User: A tryptophan on one of the target's strands lies at the heart of this site. The target is a cyclophilin TM1367-like domain-containing protein from Terriglobia, possibly a single domain of it, and the binder is a nanobody.

Target: MTMYKVIIRVGDIVLDCEWNDSPTANLIHAALPIDARGNYWGGEIYFEIPVQAPQEERARAVVEPGTVAYWPAGHCLCVFWGPTPASEGDECRAASAVNIVGRVINADVLPGLTAREIRVEAGT

Starting nanobody: QVQLVETGGGLVQPGGSLRLSCTASGFSVKDYMMTWYRQAPGKQRELVAVITGLGGSPNYTDSVRGRFTISRDNTKNMVYLQMNSLKPEDTAVYYCNVGPGESWGQGTQVTVSS

Computed backbone of the complex, before any changes:
Amino acid sequence: MTMYKVIIRVGDIVLDCEWNDSPTANLIHAALPIDARGNYWGGEIYFEIPVQAPQEERARAVVEPGTVAYWPAGHCLCVFWGPTPASEGDECRAASAVNIVGRVINADVLPGLTAREIRVEAGT
Amino acid sequence: QVQLVETGGGLVQPGGSLRLSCTASGFSVKDYMMTWYRQAPGKQRELVAVITGLGGSPNYTDSVRGRFTISRDNTKNMVYLQMNSLKPEDTAVYYCNVGPGESWGQGTQVTVSS
């Protein structure tokens, strides 16, 4: 279920996100705003955040395009839209299990991302 | 050009120790998350250890926690994996990488003989 509206700014591009009510999503939301520098990994952008959360029971490595997730191994927030170097075929695959945090509503813009300046902030 | 070279592998008896080294060029390891993976014959490559770029926090897969230590030397631009109490199931080719990993070098072979 959607618990939060969140904005992820990637340079000039605005990602409109809906985040769930998971423990990880709550912890990250409480730490907003976050400034970071994004890293691209195939059909994924990821960045370290100042939040440490344990792997959730429902964590998984394969996610849907448009997923916002948290990678416990690297303390990263991740946004997926396509195959990664870890993928077999056209799946969105993380390097290891991730906690699902939410989704990008305007996911069509994701393949066009090129900037690395990241700001994550609460939506209204 | 980004380049990562793994060294330090070898043949060791169970209970032994090895220190793997990862020499980085083309970027500074201090600014990035660095990782070690391993791949045993017939198995998929698996994440072994991570050291975060922010704060330098280490993380490990459960099977190596308490036995392996990831560290970095920013002045030499190197990352290390200290492997203690080695077991036959640690036998694999070990790879270092930046972040979750994009391209893979030759790796370094670790063989733990019974």
């Amino acid at each position: 279920m959607t618990m939060y509206k969140v904005i992820i700014r990637v340079g000039d591009i605005v990602l409109d996100c809906e985040w769930n009510d998971s423990p990880t999503a709550n912890l990250i939301h409480a730490a907003l705003p976050i400034d970071a520098r994004g890293n691209y990994w195939g059909g994924e952008i990821y960045f370290e955040i100042p939040v440490q959360a344990p792997q959730e029971e429902r964590a998984r490595a394969v996610v849907e395009p448009g997923t916002v997730a948290y990678w416990p191994a690297g303390h990263c927030l991740c946004v997926f839209w396509g195959p990664t170097p870890a993928s077999e075929g056209d799946e969105c695959r993380a390097a290891s299990a991730v906690n699902i945090v939410g989704r990008v509503i305007n996911a069509d813009v994701l393949p066009g991302l090129t900037a690395r300046e990241i700001r994550v902030e609460a939506g209204t | 050009q980004v380049q990562l070279v793994e060294t330090g592998g070898g043949l060791v008896q169970p209970g032994g120790s090895l220190r793997l080294s990862c020499t980085a060029s083309g970027f500074s390891v201090k600014d990035y998350m660095m990782t070690w993976y391993r791949q045993a014959p017939g198995k998929q490559r698996e994440l072994v250890a991570v050291i975060t770029g922010l704060g330098g926090s280490p993380n490990y897969t459960d099977s190596v926690r308490g036995r392996f230590t990831i560290s970095r030397d920013n002045t030499k631009n190197m990352v290390y994996l200290q492997m203690n109490s080695l077991k036959p199931e640690d036998t694999a080719v070990y790879y270092c990488n930046v972040g979750p990993g994009e391209s893979w070098g030759q790796g370094t072979q670790v063989t733990v003989s019974s």

How do they meet?

Expert: Structures and binding changes alike come from a prediction model's assessment of each variant, not from measurement. Numbering is sequential along each chain, not an antibody scheme.

That tryptophan is target Trp71, which binder Met33 in CDR1 touches along with target Glu48 and Gly74. CDR2 reaches target Glu48, Ala73 and His75, while CDR3 meets target Trp41, Tyr46 and Pro85. Each round's substitutions go into the template, the best design so far, and are kept only if they improve on it.

User: Is L54H+G101E predicted to hold the target more firmly than the template does?

Expert: No, far less firmly. In the template, the backbones of binder Leu54 in CDR2 and Gly101 in CDR3 hydrogen-bond to target Glu48 and Trp41, respectively. The variant has no reliable pose, so its contacts cannot explain the loss.

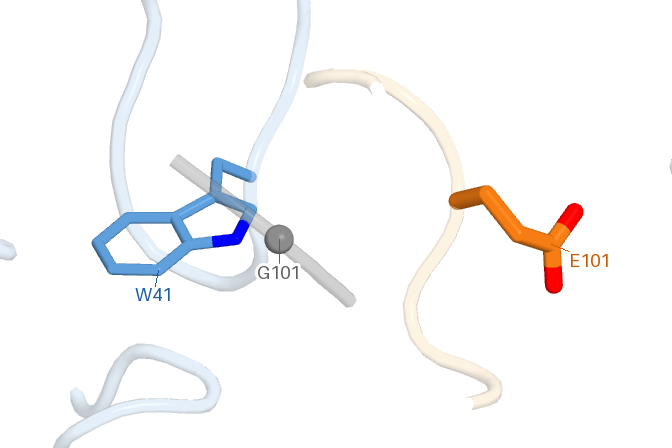
G101E beside target Trp41, overlaid on the template's pose, with the old side chain gray, the new one orange and target residues blue. Throughout, dashed lines are the polar contacts of just the one model drawn; a bond that most other predictions lack is treated as absent in the text.

User: Does G53N+G101E help or hurt predicted binding?

Expert: It hurts badly. Binder Asn53 keeps the glycine's backbone bond to target Glu48, but Glu101 loses the bond to target Trp41. Position 101 may have little room for a side chain.

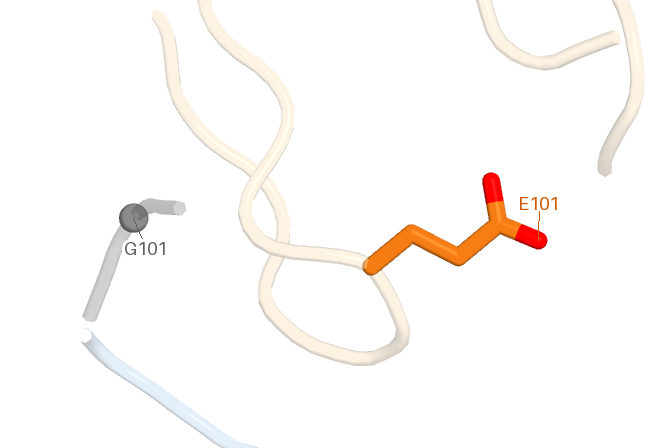
G101E, with the old binder overlaid on the new pose and no target residue near enough to draw.

User: Does Y32M+T52I give better predicted affinity?

Expert: No, much poorer. Binder position 32 in CDR1 makes no lasting contact either way. Ile52 adds target Gly74 to the threonine's contact with target His75, and binder Pro100 gains target Trp71, so the contacts leave the drop unexplained.

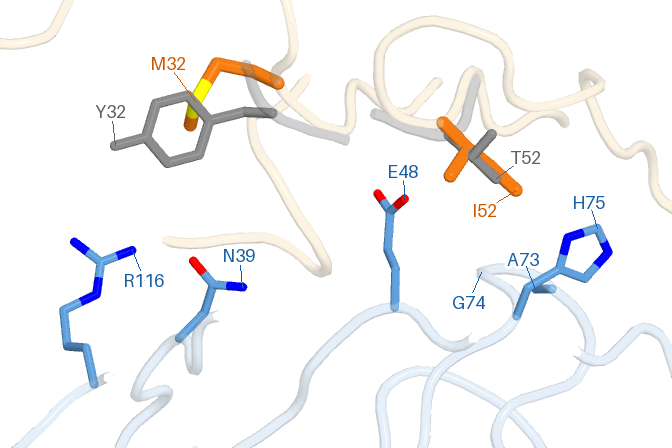
Y32M+T52I with nearby target residues, including Glu48, Gly74 and His75.

User: Would V29I+L54P be expected to tighten the grip?

Expert: No, it loosens it greatly. Binder position 29 stays off the target. Leu54 rests against and hydrogen-bonds to target Glu48, whereas Pro54 only grazes it. Proline has no backbone NH to offer a carboxylate, which plausibly contributes.

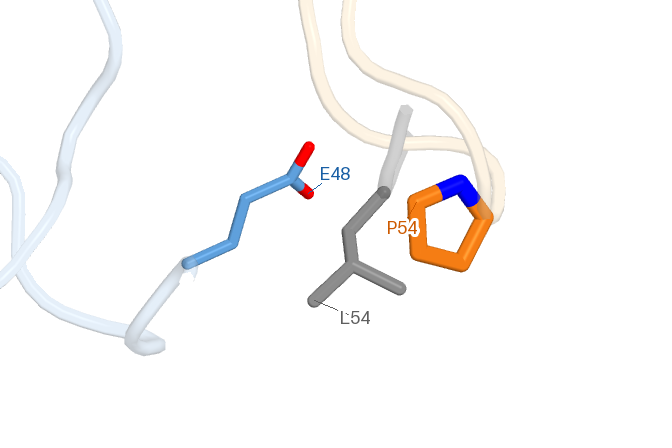
L54P beside target Glu48.

User: Is L54H+E102Y a help or a hindrance in the model?

Expert: A large hindrance. Binder His54 loses the leucine's bond to target Glu48 and scarcely reaches it. In CDR3, Tyr102 gives up the glutamate's contact with target Pro85 and merely brushes target Trp41. Either loss could matter.

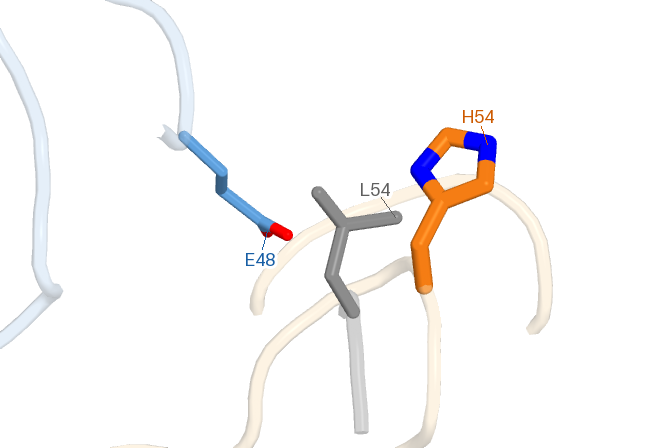
L54H beside target Glu48.

User: Does computed affinity rise with Y32N+G101L?

Expert: No, it falls steeply. Binder position 32 still has no stable contact, and Leu101 loses the bond to target Trp41. The nanobody shifts, gaining contacts elsewhere but pulling its Pro100 off target Trp41 and Tyr46 and breaking its Asn59 bond to target Ala73.

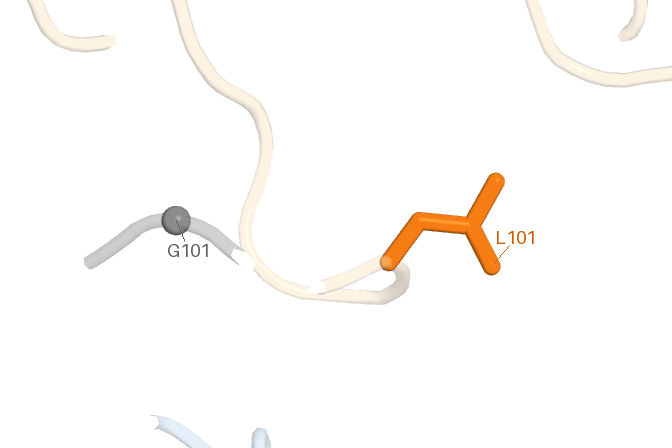
G101L, with the old binder overlaid on the new pose and no target residue within drawing range.

User: Is the target modelled as more firmly bound with G55D+P100N?

Expert: Yes, more firmly, and this becomes the template. In CDR2, binder Asp55 hydrogen-bonds to target Gln52, where glycine made no lasting contact. Asn100 keeps the proline's contacts with target Trp41 and Tyr46, adds target Trp71, and bonds to Tyr46 through its backbone, perhaps because replacing proline frees an NH. Binder Leu47 also reaches target Trp71, and binder Leu54 target Ile49. Neither substitution can take sole credit.

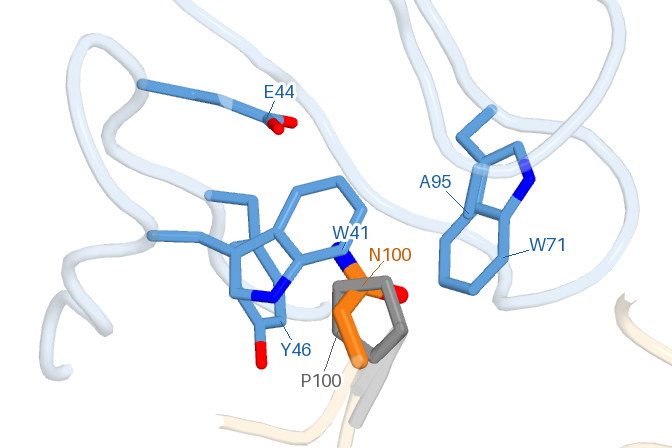
P100N among target Trp41, Glu44, Tyr46, Trp71 and Ala95.

User: Is G53E+L54N expected to help or hurt?

Expert: It hurts greatly. Both binder positions hydrogen-bond to target Glu48 in the template, and the variant has no dependable pose. An acid beside that glutamate could be repelled, but this is conjecture.

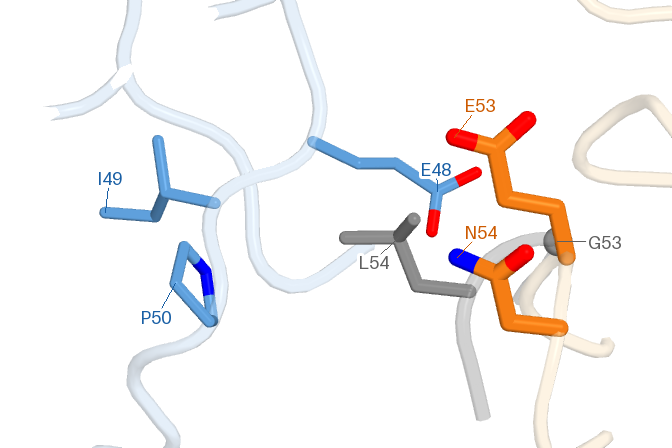
G53E+L54N overlaid on the template's pose, near target Glu48, Ile49 and Pro50.

User: Does D55V+N100W improve predicted affinity?

Expert: No, it is far poorer. Valine cannot make binder Asp55's side-chain bond to target Gln52, and tryptophan is much bulkier than binder Asn100. With the pose uncertain, the cause stays open.

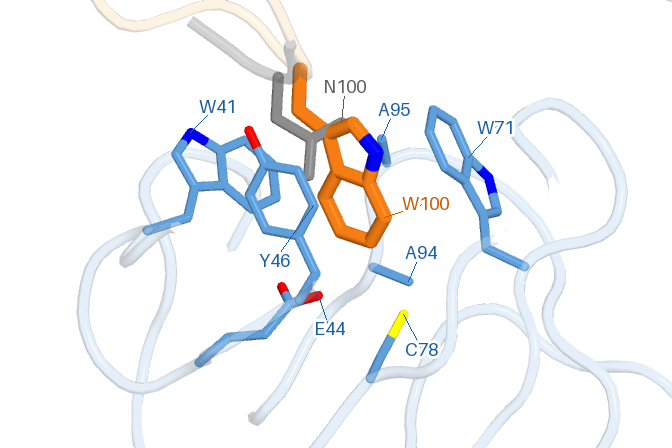
N100W with target residues including Trp41, Tyr46 and Trp71.

User: Should T52N+N59H make for a firmer modelled complex?

Expert: No, a much weaker one. Binder Asn52 touches target Gly74 and His75, as the threonine now does. His59, also in CDR2, still leans on target Ala73 but loses the asparagine's hydrogen bond to its backbone. That may be costly, even though binder Asn100 gains a bond to target Glu44.

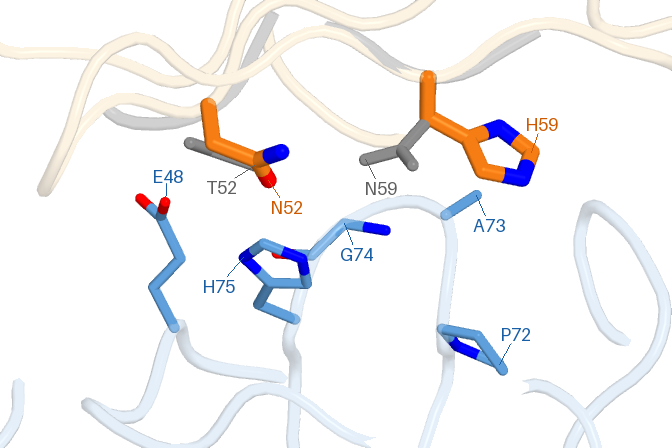
T52N+N59H beside target Ala73, Gly74 and His75.

User: What about L54K+E102P: a predicted help or harm?

Expert: Considerable harm. Binder Lys54 holds on to target Glu48 but loses the leucine's contact with target Ile49. Glu102 only skims the target in this template, yet with proline there, neighbouring Gly101 loses its bond to target Trp41, suggesting a distorted loop. Binder Met33 also trades target Glu48 for Tyr46.

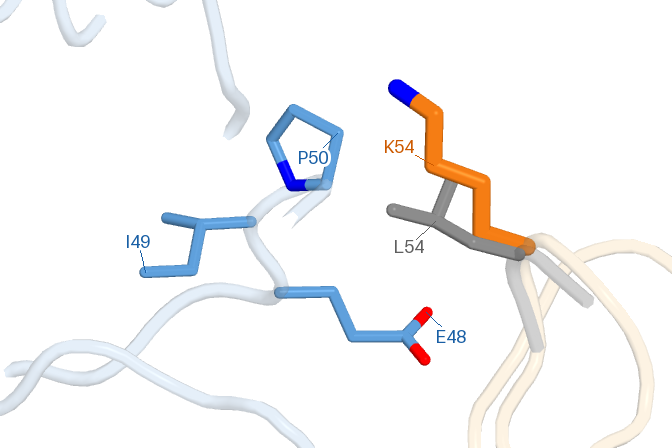
L54K near target Glu48, Ile49 and Pro50.

User: Does N59W+N100W offer better computed affinity?

Expert: No, much poorer. Binder Trp100 keeps the asparagine's contacts and spreads to target Glu44, Cys78, Ala94 and Ala95. However, binder Trp59 loses the bond to target Ala73, and binder Met33 leaves target Glu48. Broader contact does not appear to compensate.

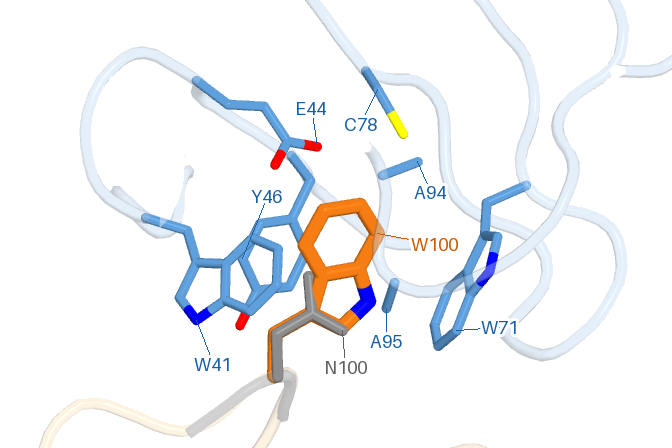
N100W among target Trp41, Tyr46, Trp71, Cys78, Ala94 and Ala95.

User: Is G53N+N59G predicted to bind more tightly?

Expert: No, far more loosely. Glycine removes the binder side chain that bonds to target Ala73, and Asn53 alters a position that bonds to target Glu48. No trustworthy pose emerges to show which matters.

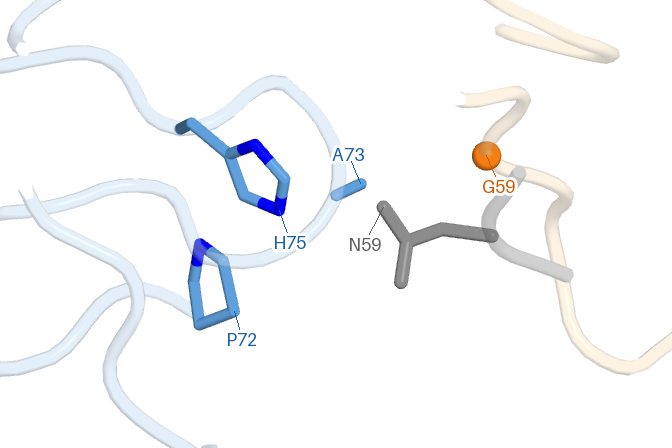
N59G near target Pro72, Ala73 and His75.

User: Does L54K+E102D help or hurt in the predictions?

Expert: It hurts. Binder Asp102, like the glutamate, only skims the target. Lys54 retains the backbone bond to target Glu48 but no longer nestles against that residue or target Ile49. Leucine's hydrophobic fit may be worth more here than a complementary charge.

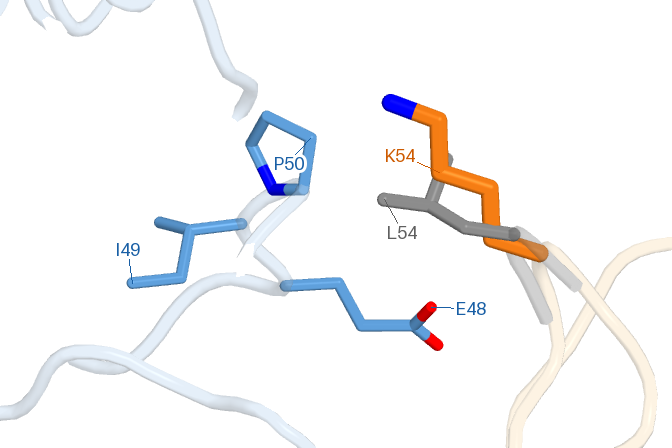
L54K alongside target Glu48, Ile49 and Pro50.

User: Is expected affinity higher with G53L+S57Q?

Expert: No, lower. Binder Leu53 preserves the backbone bond to target Glu48, and Gln57 in CDR2 settles against target His75, which serine hardly reaches. But binder Asp55 now lies near the like-charged target Glu48, and binder Leu47 loses target Trp71, either of which may offset the gain.

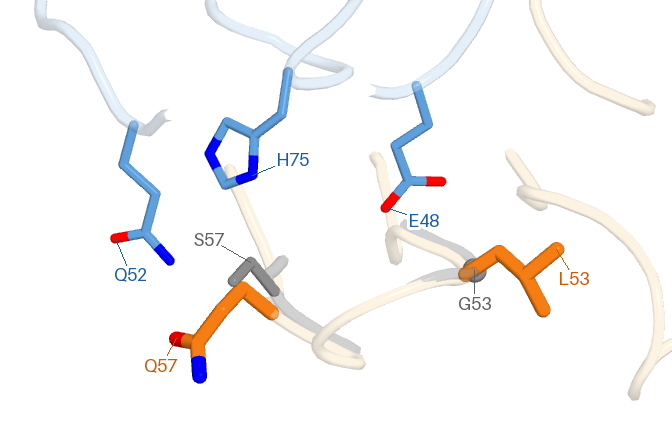
G53L+S57Q with target Glu48, Gln52 and His75.

User: Does L54K+N59A leave the target more firmly held in the model?

Expert: No, much less firmly. Binder Ala59 cannot reproduce the asparagine's bond to target Ala73, and Lys54 replaces the leucine beside target Ile49. The pose is too uncertain to confirm either explanation.

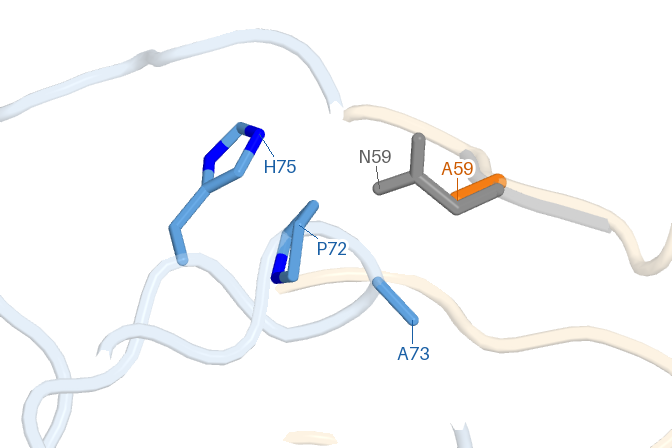
N59A overlaid on the template's pose, near target Pro72, Ala73 and His75.

User: Would N100M+G101L help or hurt computed binding?

Expert: It hurts severely. Binder Met100 leaves the asparagine's aromatic partners for target Arg37 and Asn39, and Leu101 loses the bond to target Trp41. This echoes the earlier displacement with Leu101, so methionine itself may not be at fault.

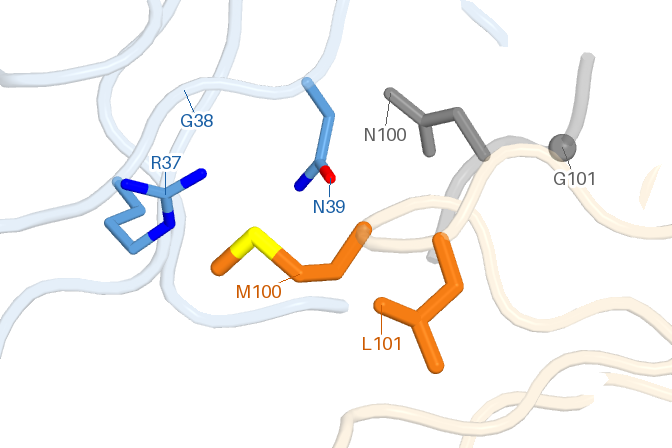
N100M+G101L near target Arg37, Gly38 and Asn39, with the old binder overlaid on the new pose.

User: Does G53R+S57Q bring better predicted affinity?

Expert: No, about equal, so the template stays. Binder Arg53 keeps the backbone bond to target Glu48, Gln57 again meets target His75, and binder Asn59 gains a bond to that histidine. Only position 53 differs from G53L+S57Q, so arginine suits it better than leucine, perhaps by easing the repulsion between binder Asp55 and target Glu48, which remain close.

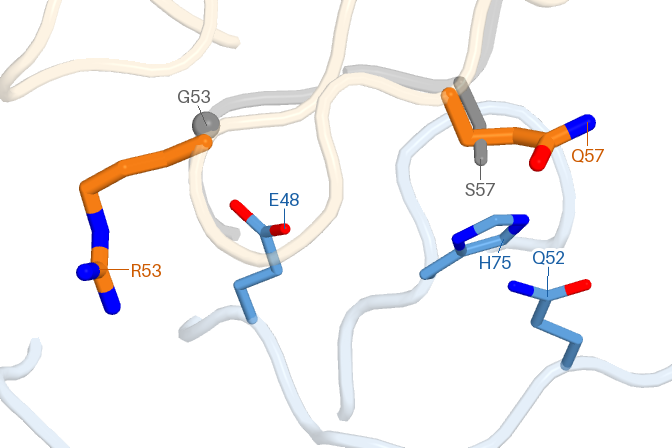
G53R+S57Q with target Glu48, Gln52 and His75.

User: Is M33L+N100L predicted to hold the target more firmly?

Expert: Yes, more firmly, and both substitutions are kept. Binder Leu33 touches target Glu48, Trp71 and Gly74, just as methionine does. Leu100 retains the asparagine's aromatic contacts and backbone bond to target Tyr46, while adding contact with target Ala95 and a backbone bond to target Trp41. A medium-sized hydrophobic side chain plausibly suits these rings, though Leu33 may contribute too.

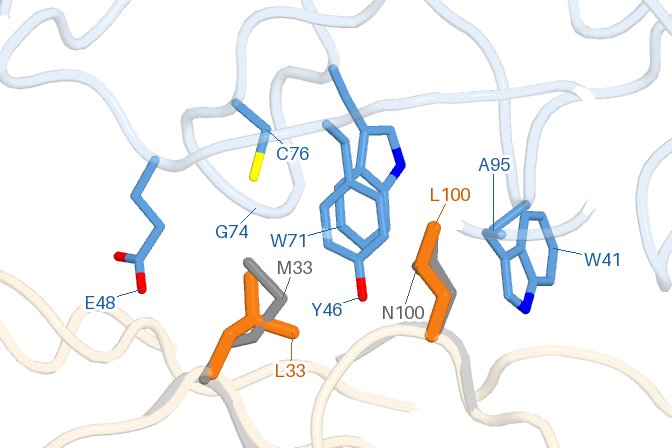
M33L+N100L among target Trp41, Tyr46, Glu48, Trp71, Gly74 and Ala95.

User: Which design comes out best overall?

Expert: The one carrying M33L+G55D+P100L relative to the start. It is predicted to bind far better than the starting nanobody, with a confidently modelled interface.

Final nanobody: QVQLVETGGGLVQPGGSLRLSCTASGFSVKDYLMTWYRQAPGKQRELVAVITGLDGSPNYTDSVRGRFTISRDNTKNMVYLQMNSLKPEDTAVYYCNVGLGESWGQGTQVTVSS

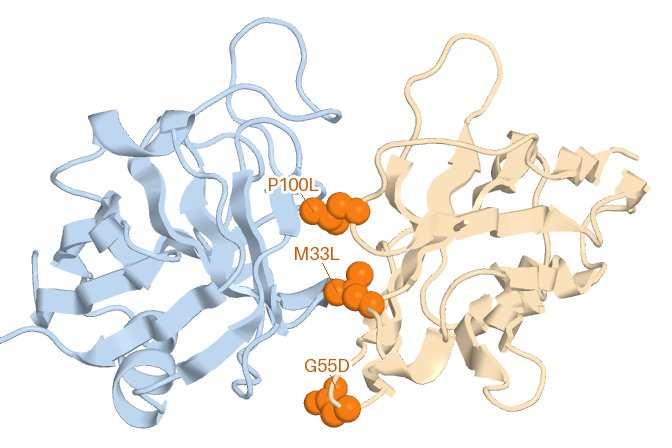
The whole final complex, with the target pale blue, the binder pale orange and side chains that differ from the start as orange spheres.

User: What does this target want from a binder?

Expert: The predictions favor aliphatic side chains against its aromatic patch: binder Leu100 on target Trp41, Tyr46 and Trp71, with binder Leu33, Leu47 and Val50 also meeting Trp71. They favor backbone hydrogen bonds too, from binder positions 100 and 101 to target Trp41, from 100 to target Tyr46, and from 53 and 54 to target Glu48. Glycine appears to suit 101 and leucine 54, while 53 can accept arginine, at least alongside Gln57.

Around that core, they favor small polar side chains: binder Asp55 bonding to target Gln52, Asn59 bonding to the backbone of target Ala73, and Thr52 beside target Gly74 and His75. Framework Gln44 adds a bond to target Glu88.

They disfavor replacing binder Gly101, Leu54 or Asn59, and placing tryptophan at 100 or proline at 102. Because every substitution comes paired with another, these are patterns across variants rather than isolated effects.